Substitutions in an antibody Fv against BolA

The binder covers one face of a helix near the N-terminus of metazoan BolA, along with the flanking loops and the start of the next strand. This surface is rich in glutamates and lysines, with a leucine among them. Every structure and effect on binding described here comes from computation, and none has been measured.

Target sequence: MAAETELELEIKKKLTDQLEPTHIELKDISGGCGKSFEVLIVSEKFKDKPLLERHRLVNGILSEEIKLLHAFSQKTYTPEQWHKMNN

Starting Fv: VH: EVQLVQSGAEVKKPGESLKISCKGSGYTFTSRIIGWVRQMPGKGLEWMGDILIYSGYPTYSEKFKVQVTISADKSISTAYLQWSSLKASDTAMYYCARAEFVDSRTYTFYFAYWGQGTLVTVSS VL: DIVMTQTPLSLSVTPGQPASISCRSSQSSLQSNVDKNLHWYLQKPGQSPQLLIYKVSSRASGVPDRFSGSGSGTDFTLKISRVEAEDVGVYYCSQQRGTRITFGQGTKVEIK

Predicted structure:
């Protein structure tokens, strides 16, 4: 029932706009303080990119928003990787 | 009760600028996402873009990306649609609409409430 | 971009008879989230659009149960079990993929 913060919505909108994910989840890992997030992103745009490059891409998209956070972690998958994990 | 009140009809000449507004009332959460939809005379609905009111972050249809600016003033729960130089082809009805989420986890929504429309006429 | 194709574009219905409107998406779906992002709007003559059906089959508040939506994948249908005079107007489907939203061309429903 808790409403998402405006920062959460902005992060999701920017990631959705630029990565066109087939799946995205944003989890507050700060116990509801809104200062630490983990994002899970499934996108074709991660194809053929090593993990470091994927994380740099996400960090680049969110460069201003990350400055407002205490912690930010990412789980990045291609749709193929995601399907294998869920089967 | 959720209401969206748009600014009044406009009659303009080609080359003039214009900024029209959409003010939300009722509850503050009801104005979080405002979309803009164009309807040319006798034509269907076209999504132009939308904005997160509080962050000011807009998204544009590719067709409209360079033609208009979408902005917001969160202090008065108002979204704006703006042209720097109007063309006769901009003659249309412009609606704003407030979104409700289908699933905020995937950033999906539908337009639950609509403004009354702003008729923009651009002619010499 | 998604192209949403509605058929028919115009429909003339005897009062009390059923009507059916089809909406087809140009994208084949490999993911199920496309199905949940299909919505229907009604624009009555001289009025703003209004939400009719969201999430394929959920009726908006105040919408009579003679309206029903169904479908999956790329094919969706709006049915009016018994058309009434107040149902006149243009019906639009819409779909969202990513941050982009597309409306169908509209189906004009008239009473004959």

Binder residues carry H: for the heavy chain or L: for the light chain, and BolA residues have no prefix. Numbering runs sequentially along each chain and follows no antibody scheme.

At the start, H:Arg32 forms a salt bridge with Glu6, and H:Asp50 forms one with Lys13. H:Leu52 and H:Phe101 lie against Leu9, while H:Tyr57 and L:Thr99 hydrogen bond to Asp17. Each variant is made from and compared with the reference, meaning the best design so far, initially this Fv.

Combining H:R32Y, H:D50L and H:Y57W is predicted to weaken binding greatly. The substitutions remove the charges paired with Glu6 and Lys13, as well as the tyrosine bonded to Asp17. The variant has no reliable modelled pose, so lost polar pairing is only a plausible cause, and the blame cannot be divided.

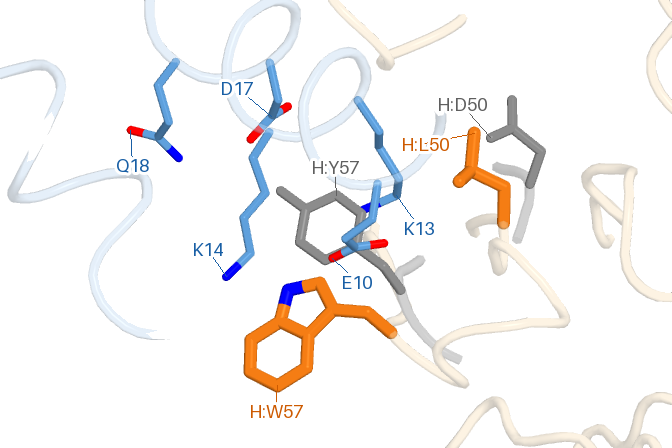
H:Y57W and H:D50L are shown with old side chains in gray, new ones in orange, and target residues including Lys13, Lys14 and Asp17 in blue. Only one of the repeated predictions is pictured each time, with dashes for its possible hydrogen bonds; some don't hold up in repeat predictions, and the text doesn't count them.

L:T99Q, in CDR-L3, brings a large predicted loss. Threonine rests against Thr16 and Asp17 and hydrogen bonds to the latter. Glutamine is also polar but may be too long for this spot, although the resulting complex is too uncertain to confirm that.

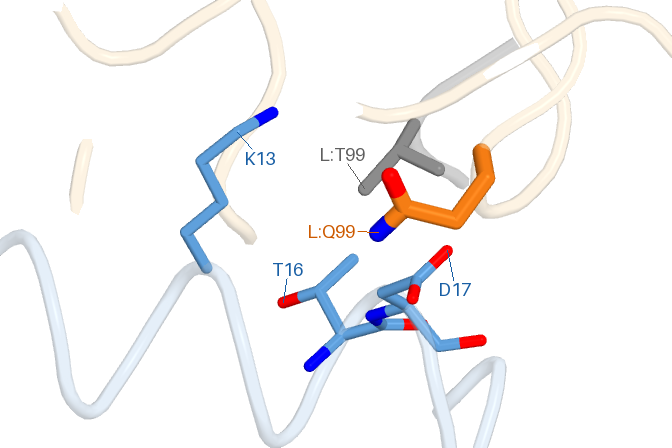
L:T99Q appears beside Lys13, Thr16 and Asp17.

H:D50T, in CDR-H2, is predicted to impair binding. Aspartate holds Lys13 through a salt bridge and a hydrogen bond involving backbone. The threonine variant cannot be placed with confidence, but a neutral side chain cannot form that salt bridge, which suggests that the charge matters.

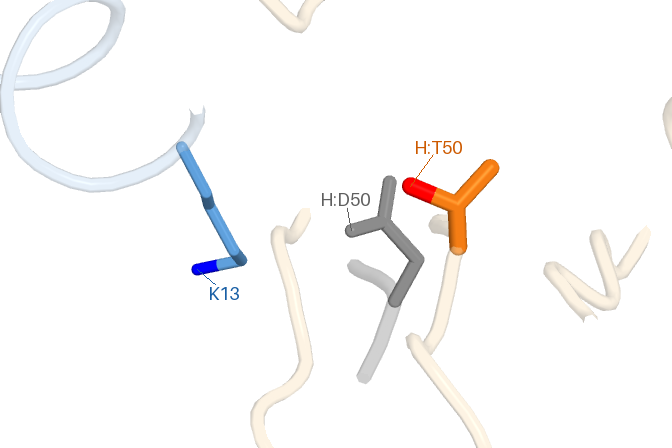
H:D50T is drawn with Lys13.

With H:R105N, in CDR-H3, predicted binding is essentially unchanged. Arginine only grazes Lys12, Ile24 and Glu25. Asparagine makes a hydrogen bond to Lys12 while H:Ser104 loses its own to that residue, so the two changes may cancel. The reference keeps arginine.

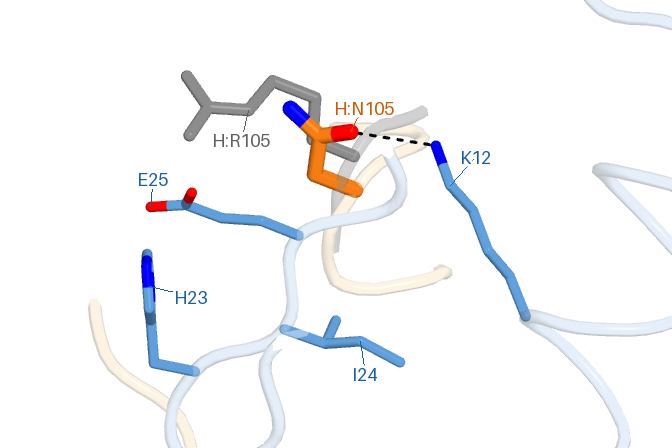
H:R105N is shown near Lys12, His23, Ile24 and Glu25.

L:G98A, in CDR-L3, is predicted to improve binding. Glycine makes only slight contact with Thr16, whereas alanine rests against Glu20 in the loop after the helix. The methyl group probably adds some contact surface, and it may also restrain the binder's loop. This variant becomes the reference.

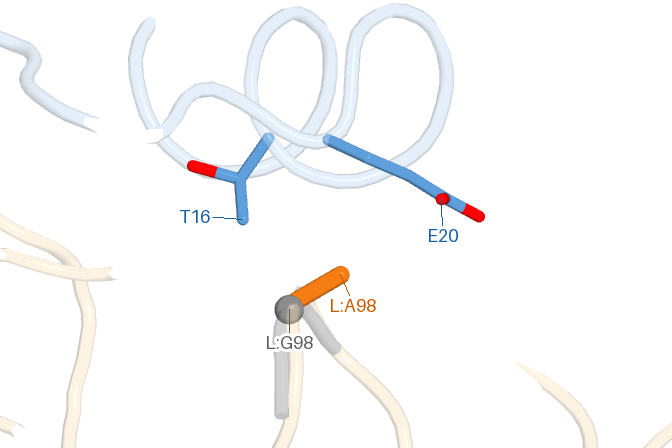
L:G98A appears with Thr16 and Glu20.

For H:S104K, H:R105T and H:Y107D together, the predicted effect is strongly negative. In the reference, H:Ser104 hydrogen bonds with Glu4 and Lys12, H:Tyr107 lies against Lys12 and Lys13, and H:Arg105 is peripheral. No dependable pose emerges for the variant. Losing the aromatic ring and placing a lysine near Lys12 could both hurt, but neither is tested alone.

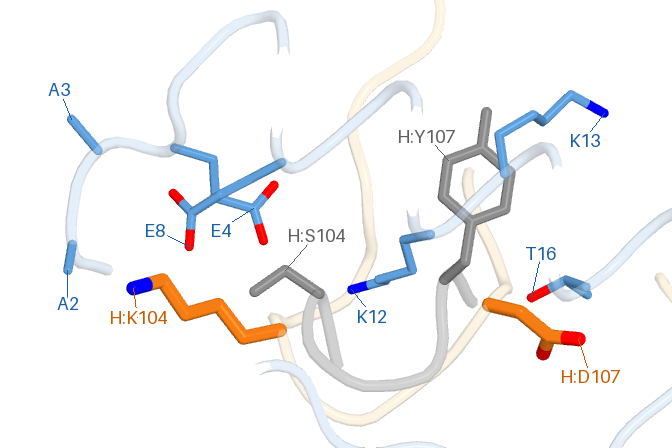
H:Y107D and H:S104K are shown with target residues including Glu4, Lys12, Lys13 and Thr16.

L:Q31Y, in CDR-L1, brings a large predicted gain. Glutamine hardly reaches Thr22 in the reference, while tyrosine settles against it, presumably because a broad ring covers the start of the strand better. Elsewhere, H:Thr59 gains a hydrogen bond to Lys13 and contact with Asp17, though H:Tyr57 loses its backbone hydrogen bond with Lys13 and H:Arg105 approaches the similarly charged Lys27. The reference now carries both L:G98A and L:Q31Y.

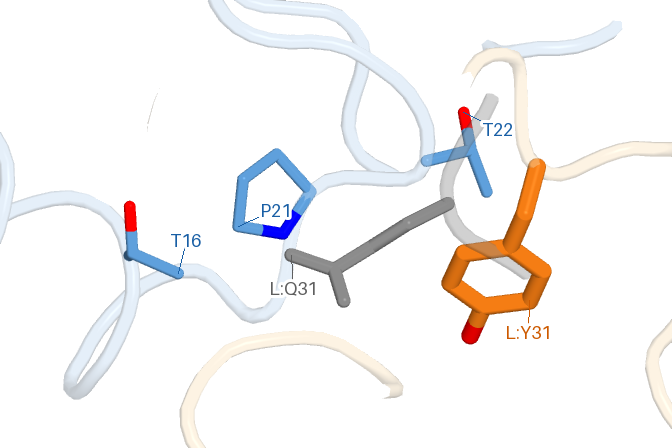
L:Q31Y is drawn beside Thr16, Pro21 and Thr22.

H:Y54Q, in CDR-H2, is predicted to weaken binding sharply. Both side chains lie against Glu6, so the local contacts do not explain the result. Further away, H:Arg105 loses its backbone hydrogen bond with Leu26 and H:Thr106 loses one with Lys12, while H:Arg32 gains contacts with Glu4 and Leu9. The rigid ring may help seat the heavy chain as a whole.

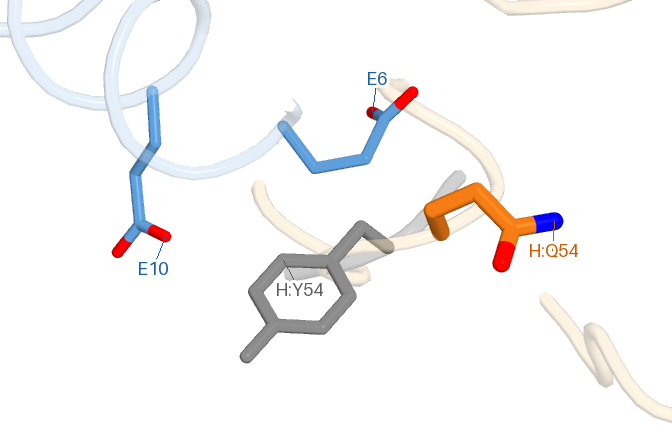
H:Y54Q appears with Glu6 and Glu10.

The predicted effect of H:R105H is negative. In this reference, arginine lies against Lys27 despite their like charges, and its backbone pairs with that of Leu26. Histidine instead contacts His23 and pairs with the backbone of Ile24. The binder shifts, with H:Tyr57 releasing Asp17 and H:Ser55 leaving Glu10. Those losses may outweigh any relief of charge repulsion.

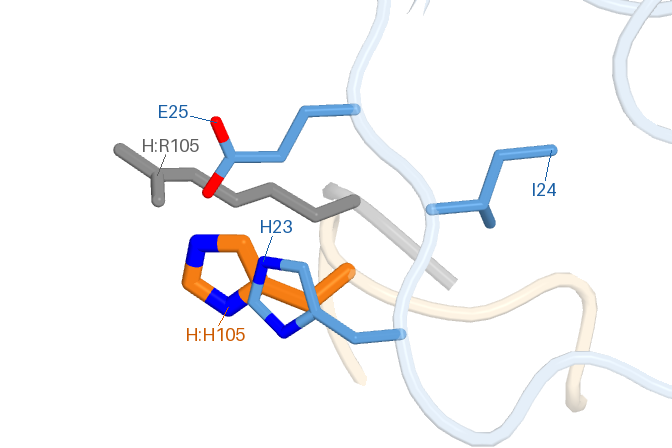
H:R105H is shown near His23, Ile24 and Glu25, with the old binder superimposed on the new pose.

H:T59Y, in CDR-H2, is predicted to impair binding severely. Threonine fits against Lys13 and Asp17 and hydrogen bonds to the lysine. A much larger ring probably crowds this part of the helix, though there is no trustworthy pose in which to check.

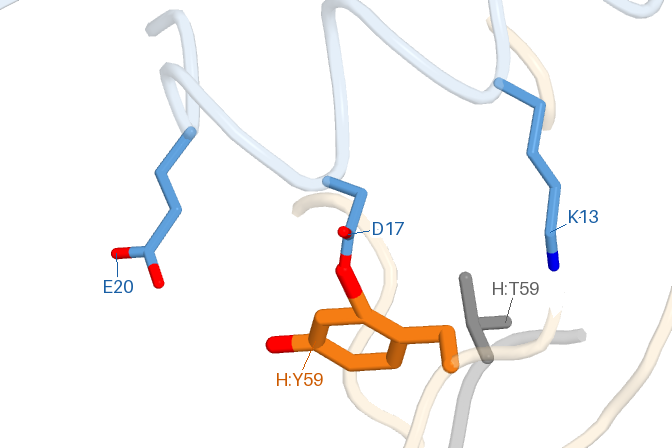
H:T59Y is drawn with Lys13, Asp17 and Glu20.

On its own, H:Y57W gives a large predicted loss. Tyrosine lies across Lys13, Lys14 and Asp17 and hydrogen bonds to Asp17 and Gln18. Tryptophan contacts Glu10 and Lys14 and makes a backbone hydrogen bond with Lys13, but both original hydrogen bonds disappear. The pose also moves, and H:Thr59 loses Asp17. An aromatic ring alone seems insufficient here, with tyrosine's hydroxyl and size the likely difference.

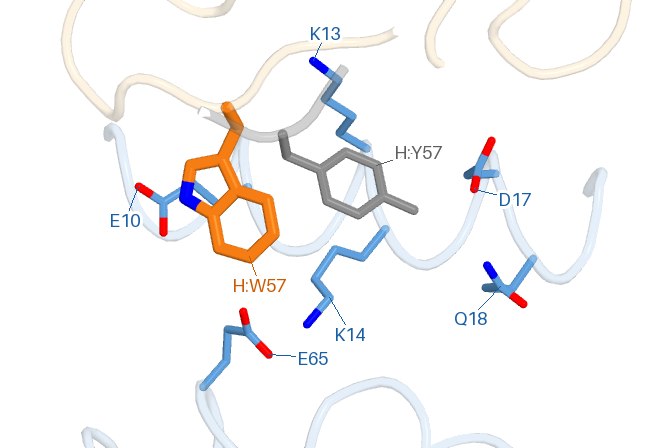
H:Y57W appears among target residues including Glu10, Lys13, Lys14, Asp17 and Gln18.

Together, H:S31M, L:Y31Q and L:T99Q are predicted to weaken binding greatly. Methionine does not keep the serine's contact with Glu6, and L:Gln31 gives up the tyrosine's contact with Thr22. L:Gln99 leaves Asp17 and forms hydrogen bonds with Lys13 and Thr16, so new hydrogen bonds need not mean a better design. The earlier single substitutions cast suspicion on both light-chain changes, while the share of H:S31M is unknown.

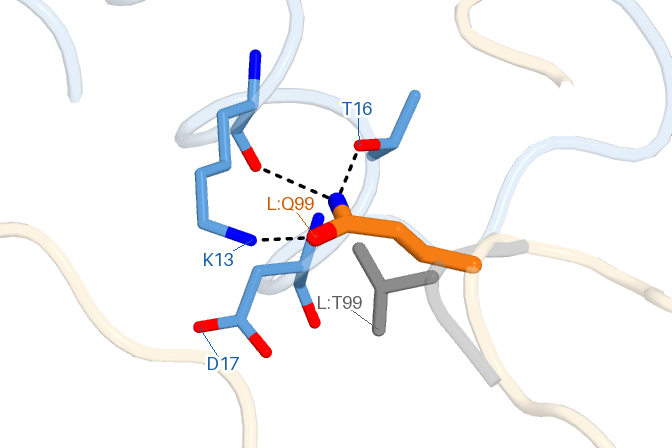
L:T99Q is shown with Lys13, Thr16 and Asp17.

The combination of H:T30N, H:I51L and H:R105F yields a predicted loss. H:Asn30 loses the threonine's faint contact with Glu6, and H:Leu51 skims Lys13 as isoleucine does. Phenylalanine lies against His23 and Glu25, and its backbone pairs with Ile24 in place of Leu26. As with histidine, the binder shifts and H:Tyr57 releases Asp17. This may outweigh a new salt bridge from L:Arg97 to Glu20, but no single substitution is isolated.

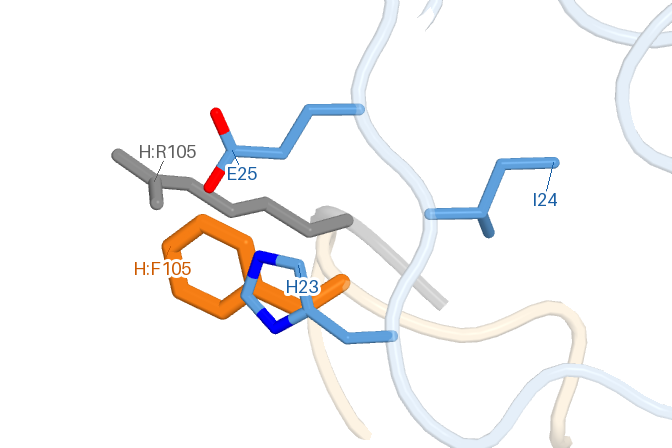
H:R105F is drawn beside His23, Ile24 and Glu25, with the old binder overlaid on the new pose.

H:P58A, H:F101R and H:F109I are jointly predicted to strengthen binding. H:Arg101 keeps the phenylalanine's contact with Leu9 and adds a salt bridge to Glu4, although it sits near the positive Lys12. H:Arg32 also gains contacts with Glu4 and Leu9, while H:Tyr57 loses its hydrogen bond to Gln18 and H:Arg105 its pairing with Leu26. Before and after, heavy-chain position 58 only brushes Lys13, and position 109 has no lasting target contact. Charge pairing at Glu4 is a reasonable explanation, but indirect effects of the other two substitutions remain possible. All three enter the reference.

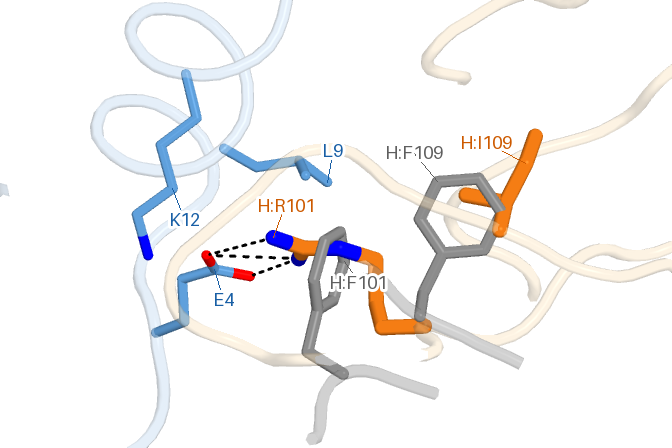
H:F101R and H:F109I appear with Glu4, Leu9 and Lys12.

With H:T59H, L:S32Y and L:T99H, the predicted effect is strongly negative. H:His59 keeps contact with Asp17 but loses Lys13, and L:Tyr32 reaches the strand only faintly, much as serine does. L:His99 leaves Thr16 and hydrogen bonds to Glu20 instead of Asp17. H:Asp50 and H:Tyr57 also lose their backbone hydrogen bonds with Lys13. Replacing two compact threonines with rings may disturb the fit along the helix, though their effects cannot be separated.

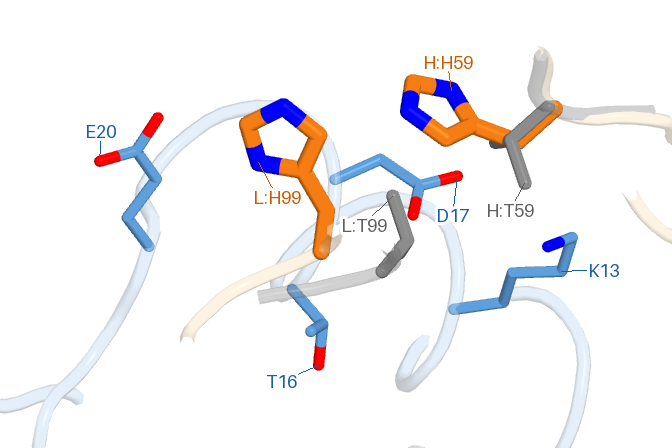
L:T99H and H:T59H are shown with Lys13, Thr16, Asp17 and Glu20.

The best design in the series carries L:G98A, L:Q31Y, H:P58A, H:F101R and H:F109I. It is predicted to bind much better than the starting Fv, and its interface is modelled with confidence.

Final Fv: VH: EVQLVQSGAEVKKPGESLKISCKGSGYTFTSRIIGWVRQMPGKGLEWMGDILIYSGYATYSEKFKVQVTISADKSISTAYLQWSSLKASDTAMYYCARAERVDSRTYTIYFAYWGQGTLVTVSS VL: DIVMTQTPLSLSVTPGQPASISCRSSQSSLYSNVDKNLHWYLQKPGQSPQLLIYKVSSRASGVPDRFSGSGSGTDFTLKISRVEAEDVGVYYCSQQRATRITFGQGTKVEIK

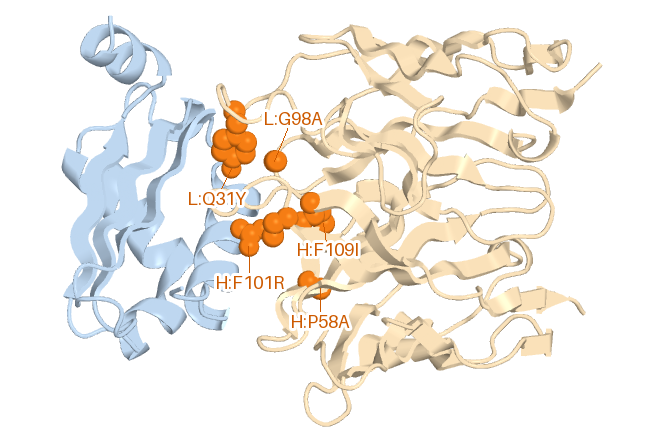
The whole final complex is shown with BolA in pale blue, the binder in pale orange, and side chains that differ from the start as orange spheres.

For this target, the predictions favor a binder that matches the charges along the helix and covers the nonpolar surface between them. At the center, that means acidic H:Asp50 for Lys13, H:Tyr57 for Asp17, and compact threonines at heavy-chain position 59 and light-chain position 99. H:Tyr54 supplies a ring against Glu6, while H:Leu52 and H:Tyr107 cover Leu9 and Lys13. At the acidic N-terminal end, the best model uses H:Arg32 and H:Arg101, though neither is tested alone. At the other end, the predictions favor small L:Ala98 against Glu20 and aromatic L:Tyr31, which in the final model spans Pro21 to Ile24 and hydrogen bonds to Thr16. They argue against neutralizing H:Asp50, enlarging either threonine, swapping H:Tyr54 for glutamine or H:Tyr57 for tryptophan, and placing a ring at heavy-chain position 105.